The binder covers a stretch of beta strands on 3-hydroxyacyl-CoA dehydrogenase from Aeromicrobium. Small alanines and backbone make up much of this surface, with charged side chains along its edges. The binder is a 74-residue helical minibinder. All structures here are model-generated, and every effect on binding is predicted from them, not measured.

Target sequence: MLTATALHLRPQPLEQDQIALPIPPAPPVLPVVVERGDSGELRQRAARFAQAVAEVLHGHRPARQLGPWLAADVYDQLLLHLRGRRAAPSRHRVRVASVHVEMIHRRAAEIAVRLVHGGRSTALALRLDLDRDAPHGPIWRCTALTWA

Starting binder: MNRLIIILIRMYILMISEEKDKEKKKILYEDLLSYVEKVIKKLKKSSNSAEDKEFLKELEKLREEIKEKLKELE

Predicted complex (target, then binder):
């Protein structure tokens, strides 16, 4: 579904970028509805999402790929960050080393992420909220994001 | 957003606590302290909502915690 939908109107990324990236394009991590008591699945999906966010922050993934799972102000925050950094891709891979998921309630989670980049640990924090009114069914959406 | 900033700072405190190199650990705490001081400074310039006052109290607590960790490394 995602591949077929993306192909008919999507501009082709630069062909050289596909060869240069050590990380293959991964499917986006959310839109799975997670019930209370299935925290392992949410944790795994949060880890994949956090990996994708980290890749965007380091210039290894286009921010547009995350748009469906980001609140508008979070997307704008990412774009502003990339503009300030001159959007040059980092020479070092980034990897999610651990995630901690805290369910605030059934429809909200706060996630702490430890990243490893160039041998250094850094941190990422994000908030996910379940959007039950999304046009294609319920979807977890990142509504706040911060990093240092 | 306030809760996420607290979560981020606490994650850094945890990561730095696991660093084995004493001099590197000191540098990391100093960098984190600088970040926390900047957040406190920015917050004091904004409005004085009850939420902001609670956030400030928590930031000041974290600031003192980091200072104590730095004293332990002297």
């Amino acid at each position: 579904m995602l591949t077929a939908t993306a192909l008919h109107l999507r501009p082709q990324p630069l062909e050289q970028d596909q060869i240069a990236l050590p990380i293959p394009p991964a499917p986006p991590v959310l839109p799975v509805v997670v019930e209370r008591g299935d925290s392992g699945e949410l944790r795994q999906r949060a880890a994949r999402f956090a990996q994708a966010v980290a890749e965007v922050l380091h210039g290894h993934r286009p921010a547009r790929q995350l748009g469906p799972w980001l609140a508008a102000d979070v997307y704008d925050q990412l774009l502003l960050h990339l503009r300030g950094r001159r959007a040059a891709p980092s020479r070092h891979r980034v990897r999610v080393a651990s995630v901690h998921v805290e369910m605030i309630h059934r429809r909200a989670a706060e996630i702490a992420v430890r990243l490893v980049h160039g041998g250094r640990s850094t941190a990422l924090a994000l908030r996910l909220d379940l959007d039950r009114d999304a046009p294609h069914g319920p979807i977890w959406r990142c509504t706040a994001l911060t990093w240092a | 957003m306030n809760r996420l900033i607290i979560i981020l700072i606490r994650m850094y405190i945890l990561m730095i606590s696991e660093e084995k190199d004493k001099e590197k650990k000191k540098i990391l705490y100093e960098d984190l302290l600088s970040y926390v001081e900047k957040v406190i400074k920015k917050l004091k310039k904004s409005s004085n909502s009850a939420e902001d006052k609670e956030f400030l109290k928590e930031l000041e607590k974290l600031r003192e915690e980091i200072k104590e960790k730095l004293k332990e490394l002297e």

At the start, the binder's first helix lies along the strands. Its L4, I7, L8, M11, Y12 and M15 face the target, while its R3 forms a salt bridge with target E110. The starting design is the first running best, and each variant is built on the running best and compared with it.

## Variant 1: L8V and M15Y

The L8V, M15Y form of the binder is predicted to grip the target far less tightly. In the starting design, binder L8 rests against target A123, L124, T146, W147 and A148, and binder M15 lies over target R114, S121, T122 and A123. The variant has no reliable docked position, so its new contacts are unknown. Valine may be too short to replace leucine, or a rigid tyrosine ring may not fit where flexible methionine does. Either edit could be responsible, and neither is kept.

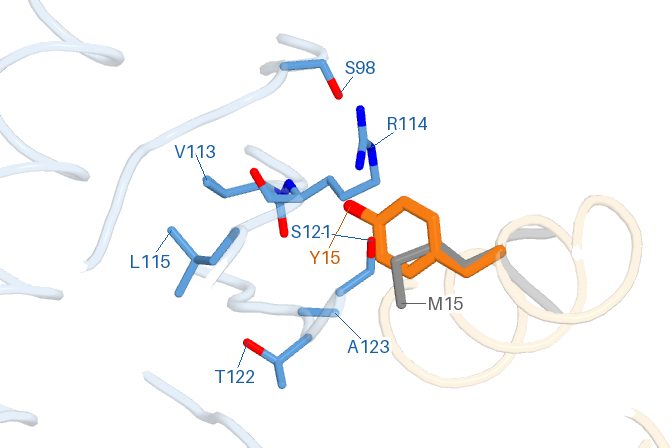
M15Y near target R114, S121, T122 and A123, overlaid on the earlier pose, with the old side chain gray, the new one orange and target residues blue. These views use one predicted model apiece and draw its polar contacts as dashes; the discussion ignores those that don't recur across predictions.

## Variant 2: L8N and Y12F

Scored L8N with Y12F. Predicted verdict: a large loss. Asparagine puts a polar amide where binder L8 makes nonpolar contacts. Phenylalanine keeps the ring of binder Y12, which lies against target T122, A123 and A148, but lacks the hydroxyl that presumably makes its hydrogen bond to the A123 backbone. The model cannot place this variant with confidence, and the two effects cannot be separated. The starting design stands.

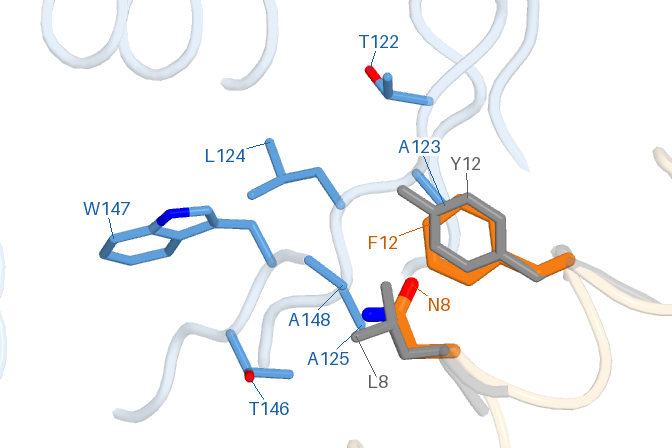
L8N and Y12F, overlaid on the earlier pose, beside target T122 to A125 and T146 to A148.

## Variant 3: L14K and Y35A

The modelled interaction between the target and the L14K, Y35A variant benefits. Binder position 14, on the first helix, has no lasting target contact as leucine or lysine. On the second helix, Y35 only grazes target A148, and its alanine replacement only grazes target H8 and L9.

The binder does shift, and it picks up contacts near the target's N-terminus: binder M1 meets target T3 and T5, and binder L8 meets target L7. The gain may come from this repositioning, though neither edit can be credited alone. Both are carried forward in the new running best.

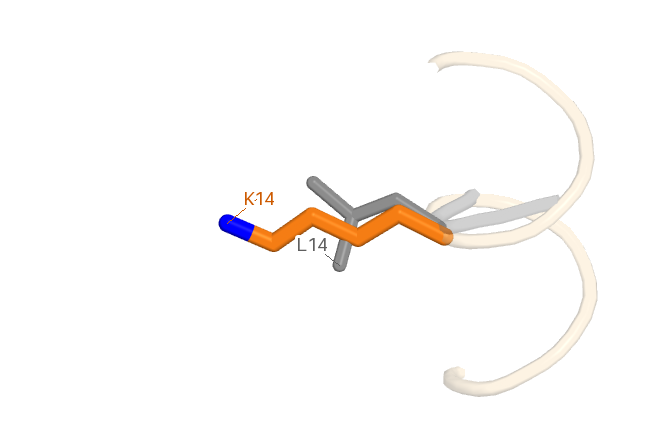
L14K, with the old binder overlaid on the new pose and no target residue near enough to draw.

## Variant 4: Y12D

Following Y12D, the complex with the target is predicted to be much less stable. In the running best, binder Y12 contacts target L9, T122, A123 and A148 and hydrogen-bonds to the backbones of A123 and A148. With aspartate, no convincing complex emerges. A short, charged side chain probably cannot cover this patch, and it would be costly to bury without a positive partner. Y12 stays.

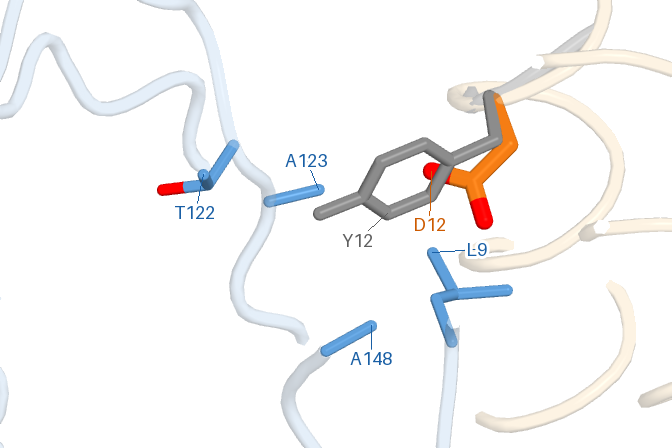
Y12D, overlaid on the earlier pose, with target L9, T122, A123 and A148.

## Variant 5: L4I and K53F

Probably, L4I with K53F leaves the binder holding the target far less tightly. Binder L4 sits against target E110, A125, L126, R127 and A144, whereas K53, on the third helix, makes no consistent contact. The variant's placement is too uncertain to read. Isoleucine branches closer to the backbone than leucine and could alter the fit, while phenylalanine in place of lysine could disturb the binder's own fold. This pairing cannot tell us which matters, and it is dropped.

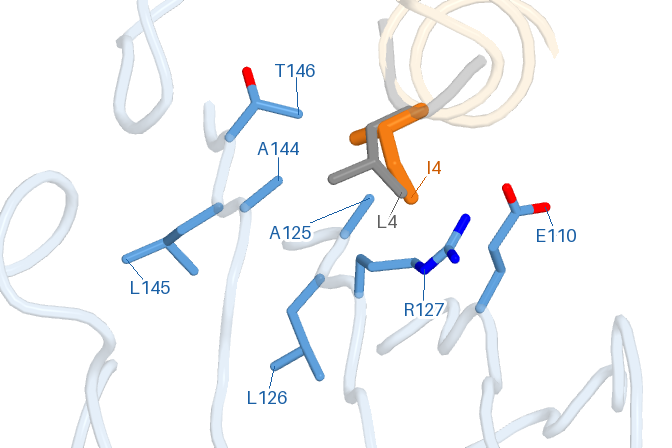
L4I, overlaid on the earlier pose, among target E110, A125 to R127 and A144 to T146.

## Variant 6: M11A

The binder bearing M11A is expected to engage the target far less tightly than the running best does. Binder M11 stretches over target A112, V113, R114 and A123, and with alanine the model finds no dependable binding position. Because the target's alanines are so small, the binder likely has to supply the bulk that closes the space between helix and strands. A lone methyl group would leave a gap. M11 is retained.

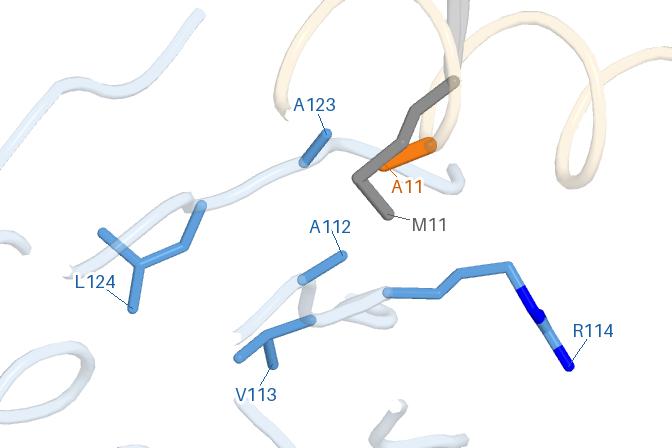
M11A opposite target A112, V113, R114, A123 and L124.

## Variant 7: L4P

The L4P form of the binder is computed to grip the target much less tightly. It gives up the leucine that contacts target E110, A125 to R127 and A144, and it cannot be docked reliably. Proline has little reach, lacks a backbone NH and can distort a helix, so both the packing and the shape of the first helix may suffer. The edit is discarded.

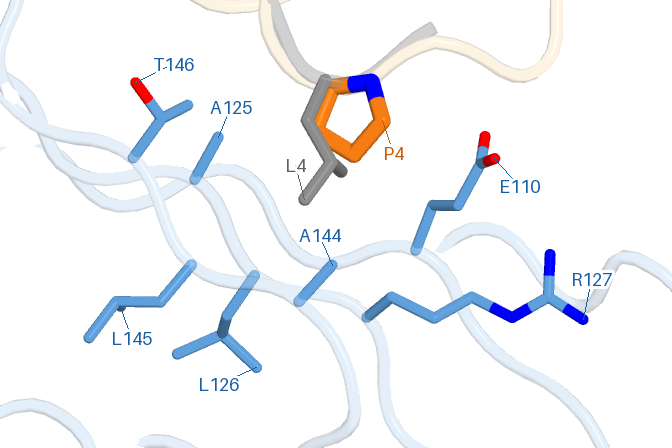
L4P, overlaid on the earlier pose, near target E110, A125 to R127 and A144 to T146.

## Variant 8: I27F

Scored I27F. Predicted verdict: a gain. Binder I27, on the second helix, only brushes target R10, and the phenylalanine has no persistent target contact. The new contacts appear farther along that helix: binder D31 rests on target L9 and hydrogen-bonds to the R10 backbone, while binder A35 meets target L7. The ring may act indirectly by changing how the helix sits, but its own contacts do not explain the result. I27F joins the running best.

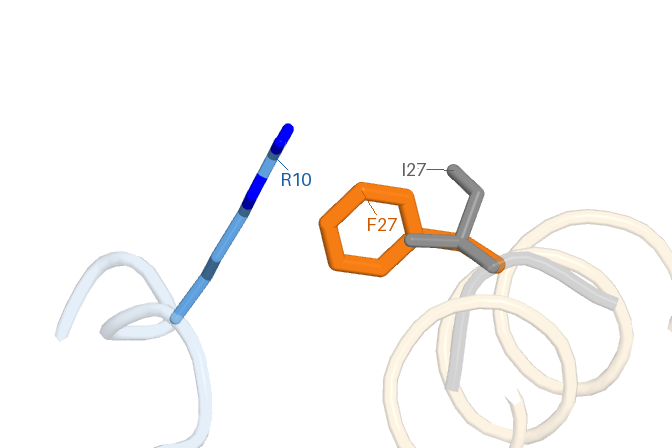
I27F beside target R10.

## Variant 9: L4I, I13Q and A35Y

The predicted interaction between the target and the L4I, I13Q, A35Y variant benefits. Binder I4 keeps the leucine's contacts with target A125, L126, R127 and A144, gives up E110 and L145, and adds T146. Position 13 stays off the interface. At binder position 35, alanine's contact with target L7 gives way to a tyrosine that lies against T146, W147 and A148 and hydrogen-bonds to T146.

The binder shifts as well. Its L8 gains target A125, M11 gains H100 and F27 gains R120. In exchange, binder L8 leaves target L7, and Y12 loses both L9 and its hydrogen bond to the A123 backbone.

The restored tyrosine is a plausible contributor, but no edit is isolated. It only grazed the target in the starting design, so its value probably depends on the pose. Likewise, L4I is acceptable here, which suggests that K53F or the earlier background was the trouble in variant 5. All three edits are carried forward.

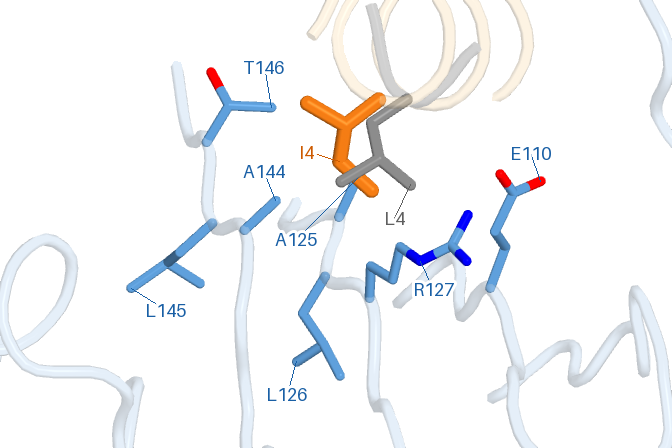
L4I with target E110, A125 to R127 and A144 to T146.

## Variant 10: I5V and I7V

Following I5V and I7V, the modelled complex is about equally stable. Both edits trim a methyl group from the first helix. Binder position 5 still just skims target T146, and position 7 still contacts target E110, A112 and A125. Binder R3 loses its packing against E110 and comes near the like-charged target R127, with no clear net cost. The running best is unchanged.

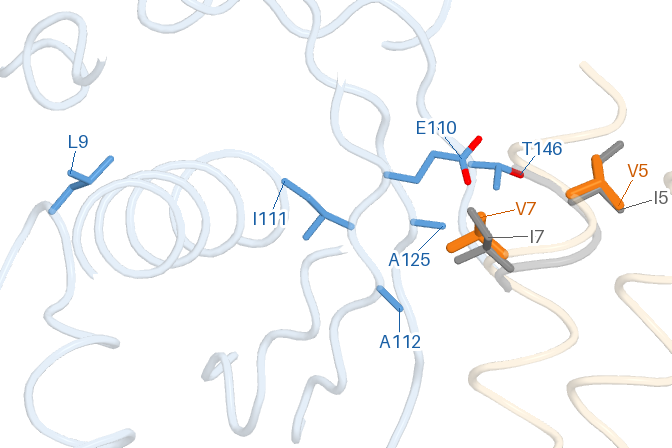
I7V and I5V near target E110, A112, A125 and T146.

## Variant 11: I7V

Probably, I7V alone leaves the binder holding the target about as tightly. Valine keeps the contacts with target E110, A112 and A125, so isoleucine's extra carbon seems dispensable. As the pose shifts, binder M15 gains target A123, while binder R3 again approaches target R127. These changes may offset each other. The edit is not adopted.

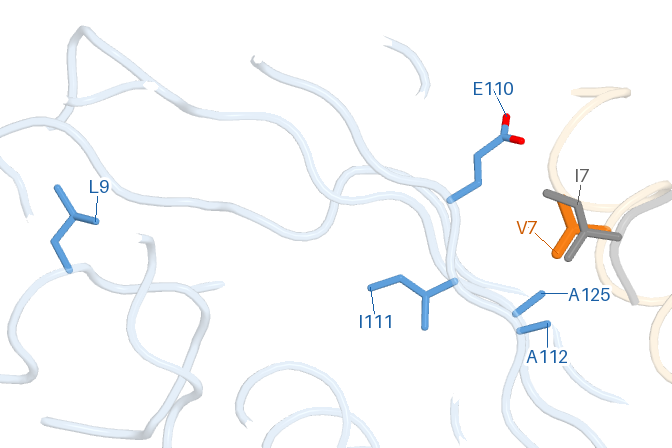
I7V facing target E110, I111, A112 and A125.

## Variant 12: I5V

The binder bearing I5V is predicted to engage the target about as tightly as the running best does. The pose moves, but either side chain makes only glancing contact with target T146. A residue at the rim has little packing to lose, which may explain the indifference. I5 remains.

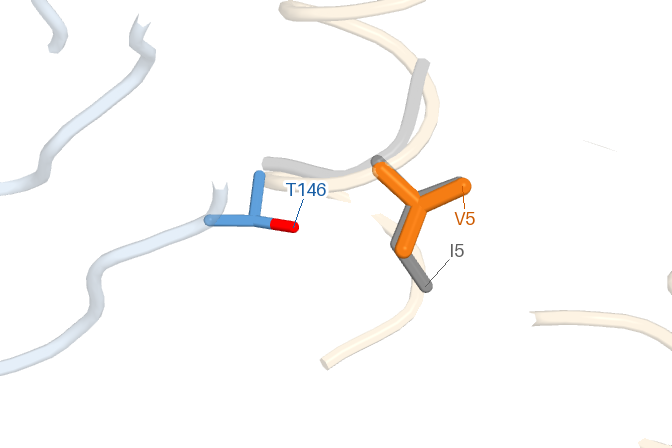
I5V next to target T146.

## Variant 13: Y12M and L28T

The Y12M, L28T form of the binder is expected to grip the target far less tightly. Where binder Y12 covers target T122, A123 and A148, methionine reaches only A123. On the second helix, threonine loses the contact that binder L28 makes with target S121. The binder shifts, and its Y35 no longer rests on target T146 and W147. Slimmer side chains at these two positions seem to loosen the seating of both helices, though the share of each edit is unknown. Neither is kept.

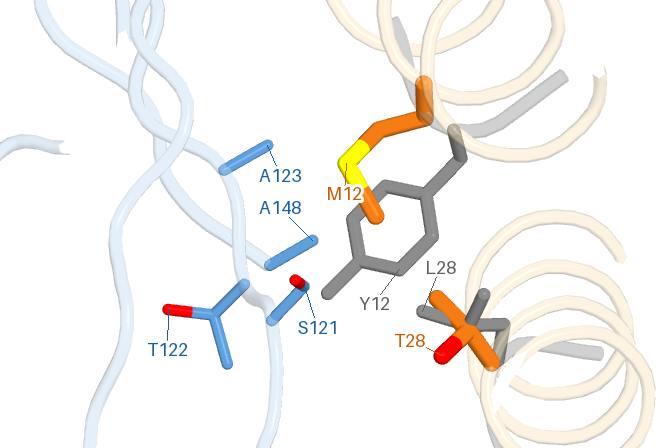
Y12M and L28T with target S121, T122, A123 and A148.

## Variant 14: K24A

Scored K24A. Predicted verdict: neutral. Binder position 24, on the second helix, has no stable target contact as lysine or alanine. The pose shifts, but the lysine's charge and length appear to add little to binding. The running best stands.

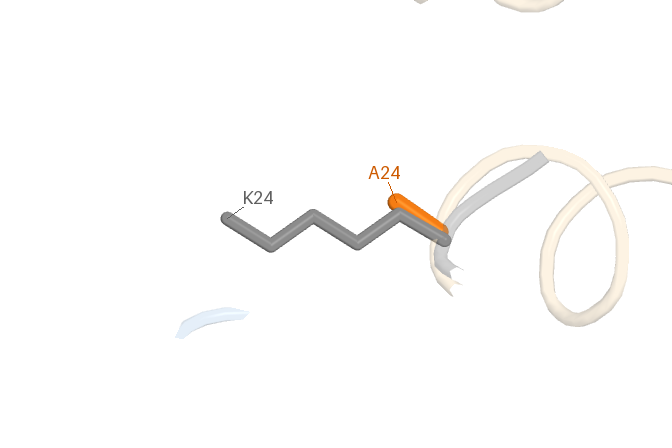
K24A, with no target residue close enough to show.

## Variant 15: Y29H and L62F

The computed interaction between the target and the Y29H, L62F variant is essentially unaffected. These binder positions lie on the second and third helices, and neither holds a target contact before or after. The binder moves and its L8 loses target A148, a contact that seems expendable while the others made by L8 remain. The edits are left behind.

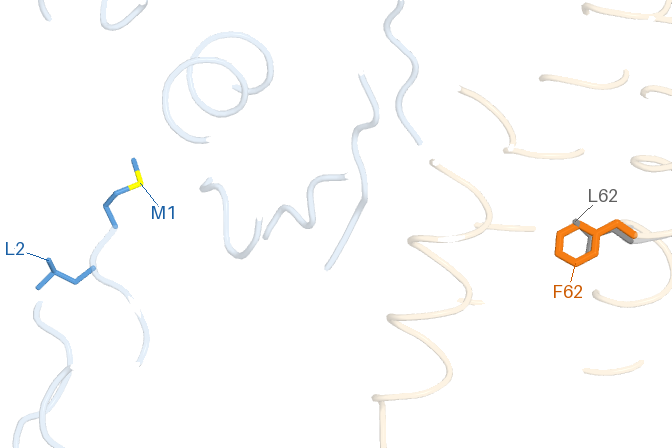
L62F with target M1 and L2.

## Variant 16: K69Q

Following K69Q, the complex is predicted to be about equally stable. Neither side chain engages the target from this site late in the binder's third helix. Lysine and glutamine both suit a helix in water, so the swap probably changes little beyond surface charge. K69 stays.

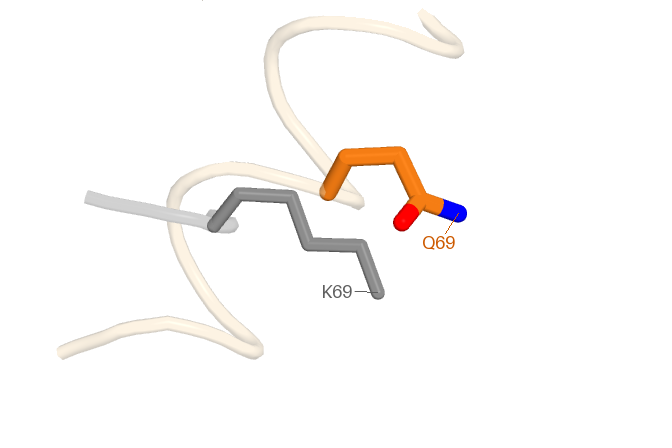
K69Q, too far from the target for any of its residues to be drawn.

## Variant 17: I7V and K61V

Probably, I7V with K61V leaves the binder attached about as tightly. Binder V7 again contacts target E110, A112 and A125, and position 61 on the third helix stays out of the interface. Binder Y12 regains its hydrogen bond to the target A123 backbone, and binder M15 gains packing on A123. Added contacts do not always improve a prediction, and the running best is retained.

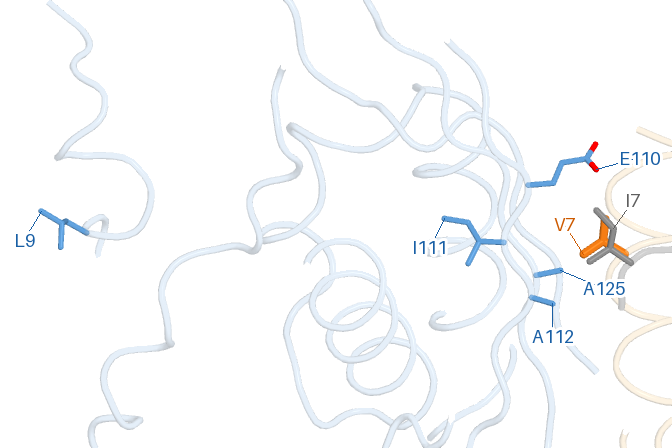
I7V against target E110, I111, A112 and A125.

## Variant 18: L8G and Y12F

The binder bearing L8G and Y12F is predicted to engage the target far less tightly than the running best does. Binder L8 spans target A123 to A125 and T146 to A148, beside Y12 on T122, A123 and A148. No trustworthy arrangement is found for the variant. Glycine removes the side chain and tends to weaken helices, which makes it the likelier cause, but Y12F is never tested apart from an L8 edit. Both are dropped.

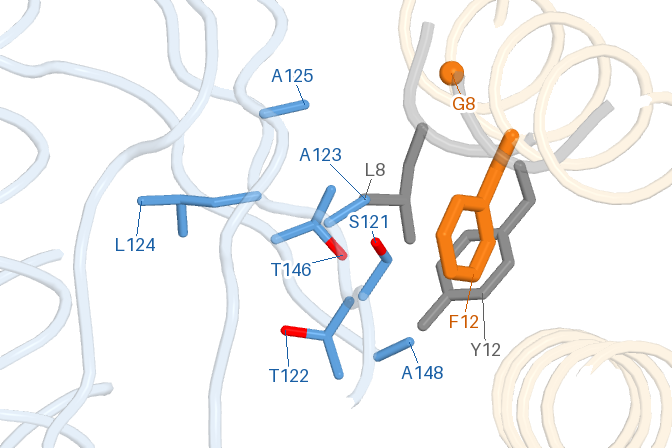
L8G and Y12F, overlaid on the earlier pose, with target S121 to A125, T146 and A148.

## The final design

The best design overall is variant 9, which has a confidently modelled interface and is predicted to bind far better than the start. It differs from the start by L4I, I13Q, L14K and I27F, with position 35 back at tyrosine.

Final binder: MNRIIIILIRMYQKMISEEKDKEKKKFLYEDLLSYVEKVIKKLKKSSNSAEDKEFLKELEKLREEIKEKLKELE

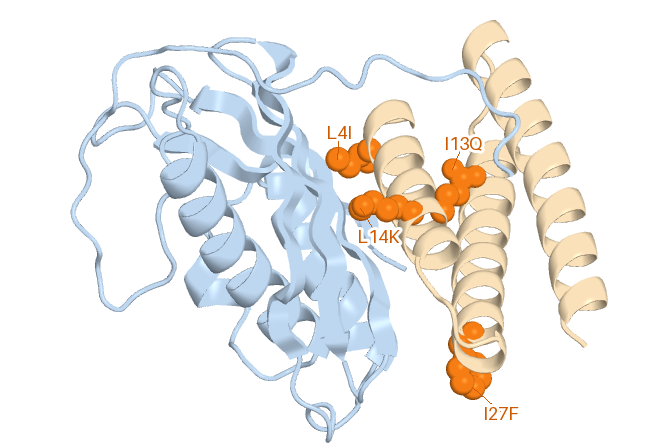
The whole final complex, with the target pale blue, the binder pale orange and the side chains that differ from the start as orange spheres.

## What this target wants

The predictions favor a helix that lays substantial nonpolar side chains across the target's strands. That means isoleucine or leucine at binder position 4, against target A125 to R127 and A144; leucine at 8, spanning A123 to A125 and T146 to A148; and methionine at 11, over A112, R114 and A123. Tyrosine at 12 covers target T122, A123 and A148, with methionine at 15 beside it on R114 and T122. Binder position 7 accepts isoleucine or valine.

The favored design also brings in the second helix, with binder F27 on target R120, L28 on S121, and Y35 on T146 to A148. Salt bridges flank the nonpolar center, from binder R3 to target E110 and from binder D31 to target R120, although neither is tested directly.

The predictions argue most clearly against proline at binder position 4, alanine at 11 and aspartate at 12. Every variant that shrinks L8 also fares much worse, as does Y12M with L28T, though these edits always come in pairs. The substitutions tried at binder positions 5, 24, 29, 61, 62 and 69 make little difference. Even so, an edit with no target contact of its own can change the prediction, so it should be judged by how the whole binder sits.